The starting design is an 87-residue helical minibinder that lies across a patch of helices and a strand on the circadian clock protein KaiC. All structures and outcomes here are computed rather than measured, so real binding may differ.

Target sequence: MNHMKSSASYVRDRCVTGIHGLDEILRGGIPYGSTVLAAGSCGCGKTTLGLEFLVRGAENGEACAHFTATEPSVKLLDNVRQFDFFDMKMVDKGLINVFDMDVLYSWLGLTKATFDLSDIHALIKAITDIVNTIGVTRLVIDSVTTLCYKIQSEQLIRDFLFTLGKKLSTLGCTTILISEITSEKSRVNMWSSFGVEEAISDGIIVLGDVERMGHLLRFLQVVKMRGTSHSRAKYAVELTSIGVMLTPMLKWGSSN

Starting binder: GLSRAERREYRRLRREVRRAAREVAREYERRRGPRADRVMGSEDGALALSYGRIFRRAAAQGNPRLAMFALAPELEALRRLIRELRA

Modelled complex:
């Protein structure tokens, strides 16, 4: 009898992220199989957060995947191997699998400026086939904004994200979708480039900047997480070689 | 299934991957030492292993399109390893 199967069915409906402070904010982690939007401006730590999410899963023996649309996989790996929390053996063992979205587009013959409905279905099928074949339980798409640029139609973007999220959830995969937004959108609490991502995601984690006493401080805030209560406070973010560190931000006033 | 043209390209990529993998092994043995070990442990080494694993799993599961998808990036990673071992 498989003791791990018994424990999984009995104990937890949460994906424990393993990121310092985040599981406490989320009252035990991300609800299993959720699709979570990680939104923020350039340079605020979204990619590092996503990578650590995968690393902590891999440390527990989970198969994880990262789909990169913002940079080639070789460059991504070259950059992240410099962090102490990242071990290339995780890639060697197939615990972290990195895919170039451009390679996937080329393989599928998706060469048009914008994708139609059949292109969207092919892309969903390819992503879900990869997830199913490997047995991926943690997935990051960096970024969904870059991907949605190829689609452009709000209706098709909604169909893509909803269908993908539903299929990934059915496969037992907890997913972080990285969303790039401008600093201006962040200041006015606009968490997506296309206006549909927020409504269909199960959760929204925001990384941004807030000005306090002449300093630009990086913060993280959980805005939404269906299926759990969570702290609504902003937390100071430090990107370190051993991972993302979240500490409570005292109330010092609002910057937006 | 794959079309006849796709099956021809698939067989070509498989041959090229096999050839490149043997060449990596030969170059590693010829240059054996700490530098060659570092090259094999590089991001290119990790990518070659990852895509090779995807290929084998997809082929075993009867998913020839996913199997074919993995061969091209595996080949490119192996070719980069050969260049790095020779440098």

The binder's third helix runs from Glu43, salt-bridged to the target's Arg81, past the target's strand, where binder Ser50 and Tyr51 make hydrogen bonds. Its fourth helix sets Leu66 and Phe69 against a largely hydrophobic surface around the target's Trp107 and Ile130. Each step makes replacements in the best design so far, called the reference, which at first is this one.

## Step 1: Ala46 and Phe69

With asparagine in place of Ala46 and tryptophan in place of Phe69, predicted binding is down against the reference. Ala46 rests on the target's Val91, and Phe69 nestles among its Phe99, Val103, Leu104, Trp107 and Ile130. Both new side chains are larger and may crowd their sites, but the variant cannot be placed reliably, and neither can be singled out.

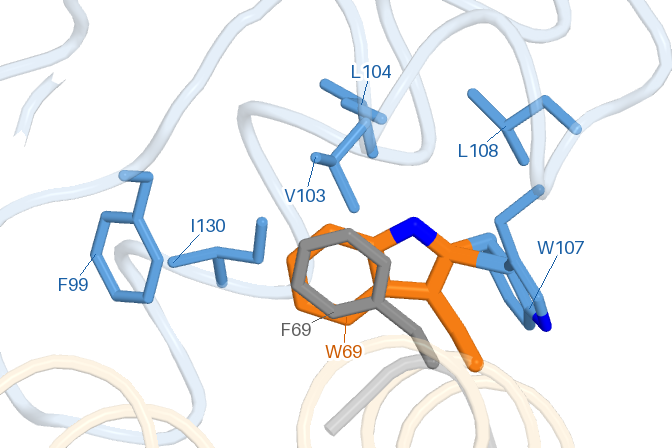
Tryptophan (orange) in place of Phe69 (gray), with target residues (blue) including Phe99, Trp107 and Ile130. In every panel, a dashed line is a polar contact in that particular model; the text goes by what most predictions agree on, which may be fewer bonds.

## Step 2: Leu66

The computed effect of arginine in place of Leu66 on binding is negative. The leucine lies against the target's Ile130 and Thr133. Where arginine would settle is uncertain, but a charged group is presumably costly to shield from water there.

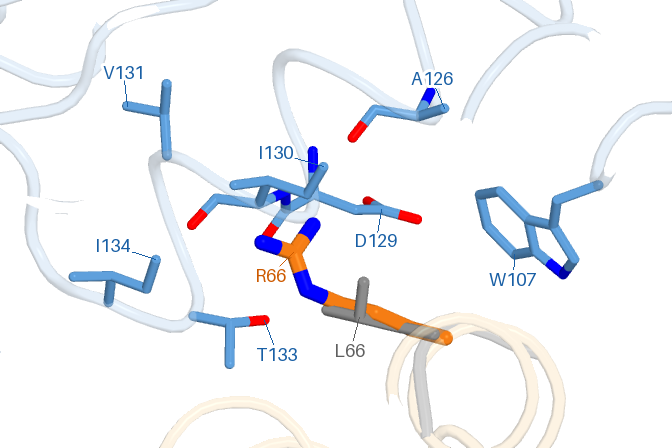
Arginine in place of Leu66, overlaid on the reference pose near target Asp129, Ile130 and Thr133.

## Step 3: Leu66 again

For binding to the target, histidine in place of Leu66 is predicted to be harmful. No dependable arrangement emerges. Histidine is shorter than arginine and mostly neutral, so the shared problem may be polarity where leucine covers the target's Ile130.

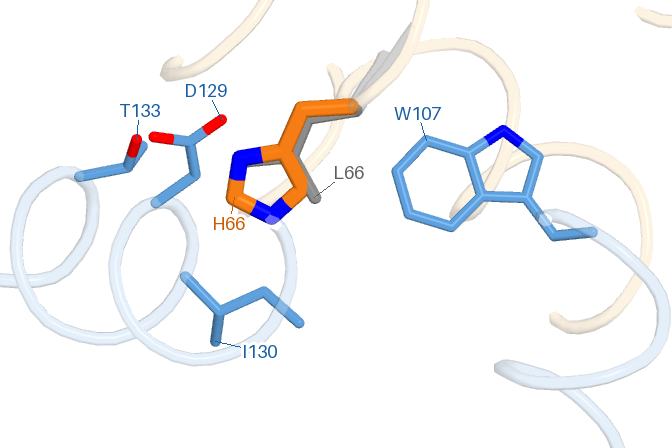
Histidine in place of Leu66, overlaid on the reference pose near target Trp107, Ile130 and Thr133.

## Step 4: Leu66 and Phe69

Carrying phenylalanine in place of Leu66 and aspartate in place of Phe69, the binder is impaired in modelled binding, and its position is uncertain. Position 66 stays hydrophobic but grows, while position 69 offers a carboxylate to a nonpolar surface. The aspartate is the likelier culprit on chemical grounds, though this pairing cannot show it.

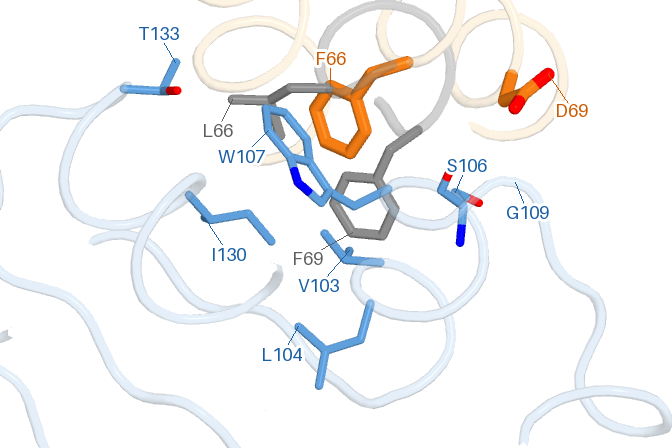
Phenylalanine in place of Leu66 and aspartate in place of Phe69, with target Val103, Trp107, Ile130 and Thr133.

## Step 5: Glu43

With aspartate in place of Glu43, the design is expected to be a weaker binder than the reference. Glutamate lies along the target's Leu77 and Met88 and pairs with Arg81, despite the nearby negative charge of Asp78. The new contacts are unresolved, but aspartate may keep that repulsion while reaching Arg81 less well.

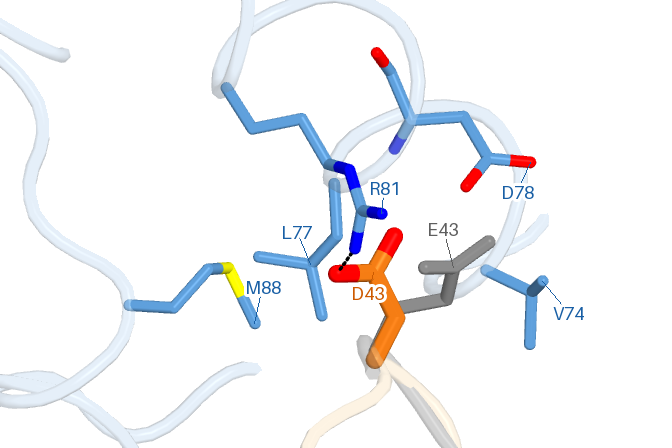
Aspartate in place of Glu43, with target Leu77, Asp78, Arg81 and Met88.

## Step 6: Ala46

Tyrosine in place of Ala46 sends predicted binding down. Alanine meets the target's Val91 with only a methyl group, and there may be no room for a ring. The variant yields no trustworthy complex in which to check this.

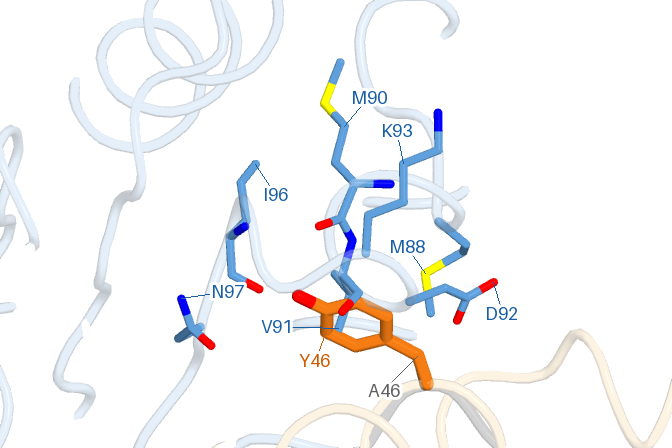
Tyrosine in place of Ala46, overlaid on the reference pose near target Met88, Val91 and Asp92.

## Step 7: Tyr51

The effect of phenylalanine in place of Tyr51 on modelled binding is negative. Tyrosine leans on the target's Phe99 and hydrogen-bonds to the backbone of Val98. Only the hydroxyl is removed, so losing that bond is a plausible cause, although the variant's own contacts are uncertain.

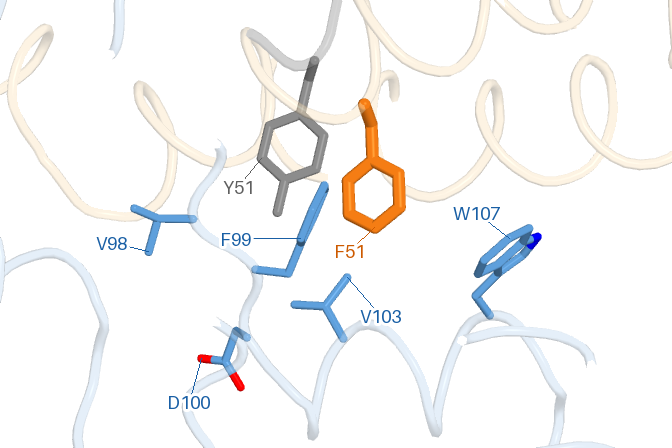
Phenylalanine in place of Tyr51, with target Val98, Phe99 and Asp100.

## Step 8: Ala58

Isoleucine in place of Ala58 is computed to harm binding. The alanine only grazes the target's Thr133, and the variant finds no well-defined seat. A light contact need not mean spare room, and a branched side chain could push the surfaces apart.

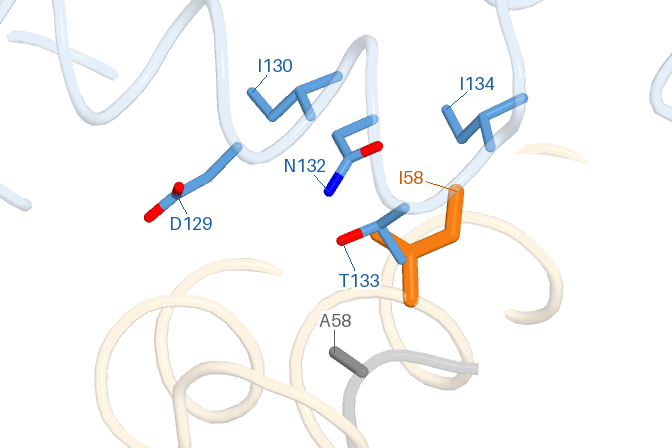
Isoleucine in place of Ala58, overlaid on the reference pose near target Ile130, Thr133 and Ile134.

## Step 9: Arg53 and Phe69

Carrying lysine in place of Arg53 and aspartate in place of Phe69, the binder is impaired in predicted binding. Arg53 hydrogen-bonds to the backbone of the target's Asp92 and touches Lys93. Lysine may not reproduce this, and aspartate again removes the ring from the hydrophobic patch. The new geometry is unclear and the effects cannot be separated. The starting design remains the reference.

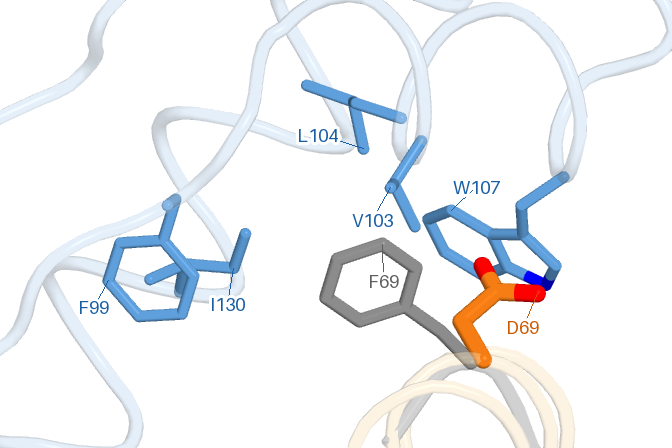
Aspartate in place of Phe69, overlaid on the reference pose among target Phe99, Leu104, Trp107 and Ile130.

## Step 10: Leu49

With arginine in place of Leu49, the design is expected to be a far stronger binder than the reference. Leucine merely rests against the target's Asp92, whereas arginine forms a salt bridge with it. Giving that carboxylate a charged partner probably explains the gain. Binder Gln61 also picks up a hydrogen bond to the backbone of the target's Thr133. This variant becomes the reference.

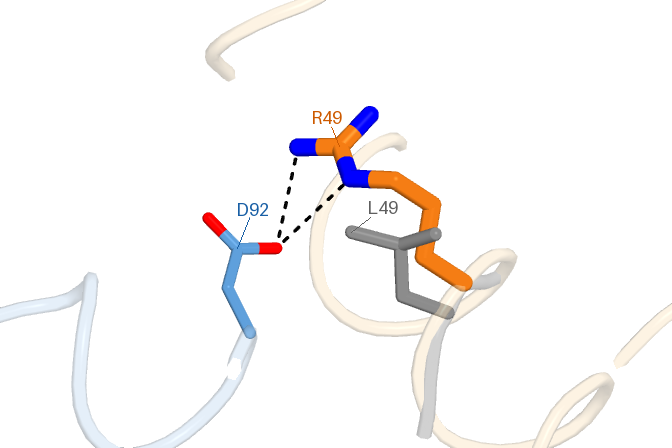
Arginine in place of Leu49, with target Asp92.

## Step 11: Leu47

Asparagine in place of Leu47 takes computed binding sharply down. In the reference, leucine covers the target's Ser73, Val74 and Leu77, while the variant has no reliable placement. Asparagine is similar in size but polar, which suggests that this spot needs hydrophobic contact. Leu47 stays.

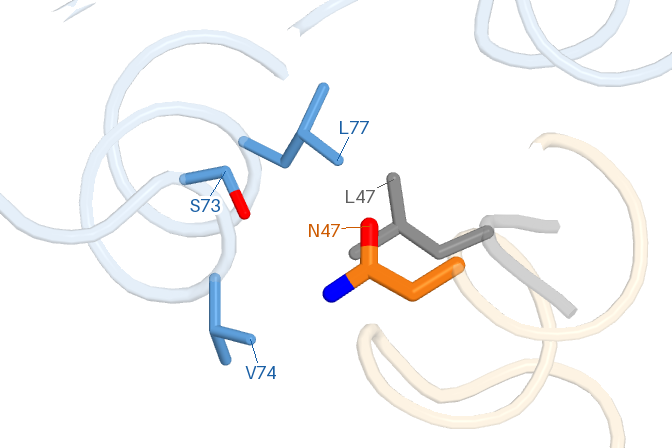
Asparagine in place of Leu47, with target Ser73, Val74 and Leu77.

## Step 12: Glu43 again

The predicted effect of serine in place of Glu43 on binding is strongly positive. Serine gives up the salt bridge but hydrogen-bonds to the target's Asp78 and Arg81, and still touches Leu77. The backbone of binder Gly41 gains a hydrogen bond to Arg81, while binder Arg53 loses contact with the target's Lys93.

Shortening alone did not help with aspartate, so relief of the repulsion from Asp78 is a reasonable inference. Ser43 joins Arg49 in the reference.

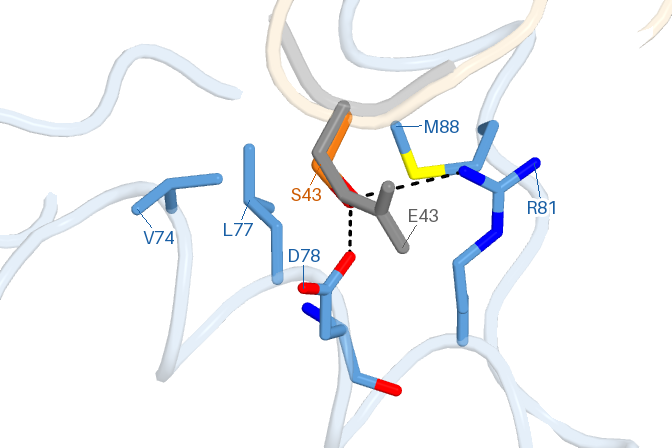
Serine in place of Glu43, with target Leu77, Asp78 and Arg81.

## Step 13: Ser43

For modelled binding, proline in place of Ser43 is of little consequence. It trades serine's hydrogen bonds for packing against the target's Val74, Leu77, Asp78, Arg81 and Met88. Binder Arg53 regains the target's Lys93, and binder Gln61 adds a hydrogen bond to Thr133. These changes may offset one another, and the result fits the idea that removing the negative charge matters most. The reference keeps serine.

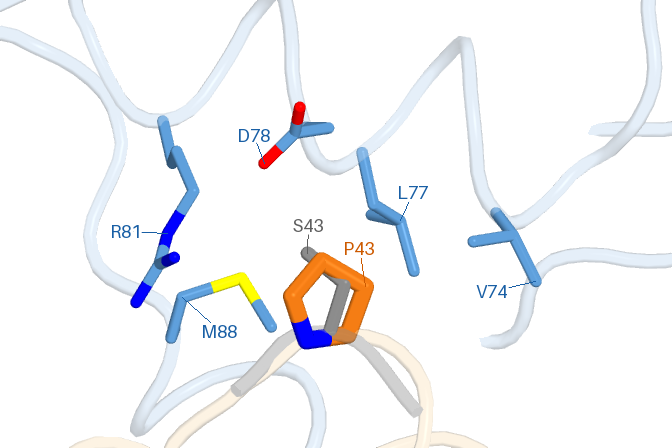
Proline in place of Ser43, with target Val74, Leu77, Asp78, Arg81 and Met88.

## Step 14: Gly41 and Ser50

Carrying asparagine in place of Gly41 and glutamine in place of Ser50, the binder is improved in predicted binding. Position 41, in the second helix, keeps its backbone hydrogen bond to the target's Arg81. Ser50 by now only brushes the target's Val91 and Asn97, whereas the longer glutamine lies along Asn97 and hydrogen-bonds to the Val98 backbone.

The neighbours adjust: binder Ser43 and Arg53 gain packing on the target's Val74 and Asp92, respectively. Binder Tyr51 loses its bond to Val98, and Ala46 and Arg53 part from the target's Val91 and Gly94. Glutamine makes the more visible change, but neither replacement is tested alone. Both are kept.

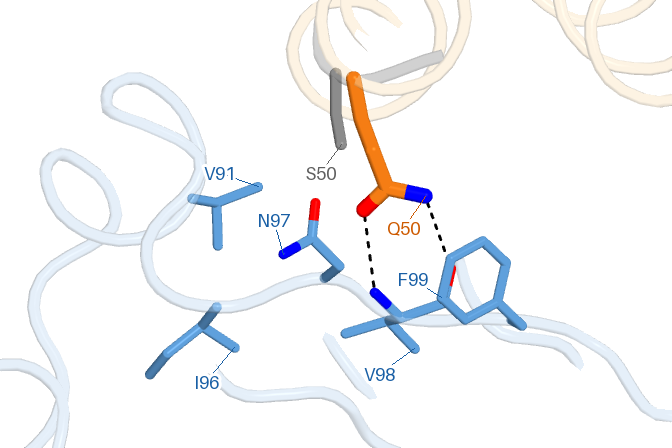
Glutamine in place of Ser50, with target Val91, Asn97 and Val98.

## What the target favors

The best design carries Asn41, Ser43, Arg49 and Gln50. It is predicted to bind far better than the start, through a confidently modelled interface.

Final binder: GLSRAERREYRRLRREVRRAAREVAREYERRRGPRADRVMNSSDGALARQYGRIFRRAAAQGNPRLAMFALAPELEALRRLIRELRA

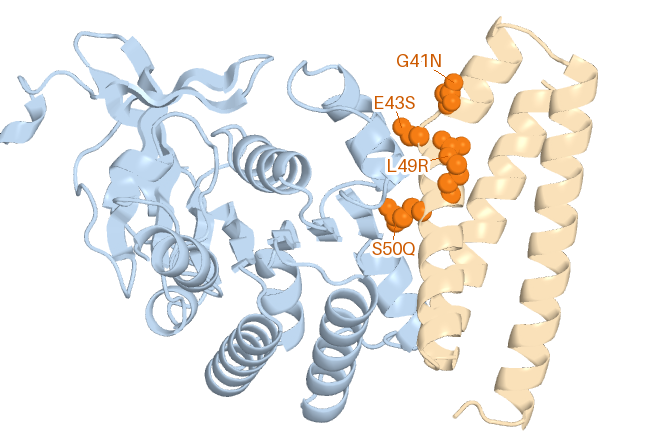
The final complex, with the target pale blue, the binder pale orange and side chains that differ from the start as orange spheres.

The predictions favor hydrophobic anchors in both main contact helices: Leu47 on the target's Val74 and Leu77, Leu66 on its Ile130, and Phe69 among its Phe99, Leu104 and Trp107. Polar replacements at 47 and 66 fare worse. So does every variant altered at 69, though always alongside another change. Binder Ile54 and Pro73 add packing that goes untested.

Around these anchors, the predictions favor matching the local charge, with arginine at binder position 49 facing the target's Asp92 and a compact, uncharged serine or proline at 43 beside its Asp78 and Arg81. Along the target's strand they favor tyrosine at 51 and glutamine at 50, the latter supported only together with Asn41. They argue against an acidic side chain at 43, even one that makes a salt bridge, and against bulky replacements for the alanines at 46 and 58.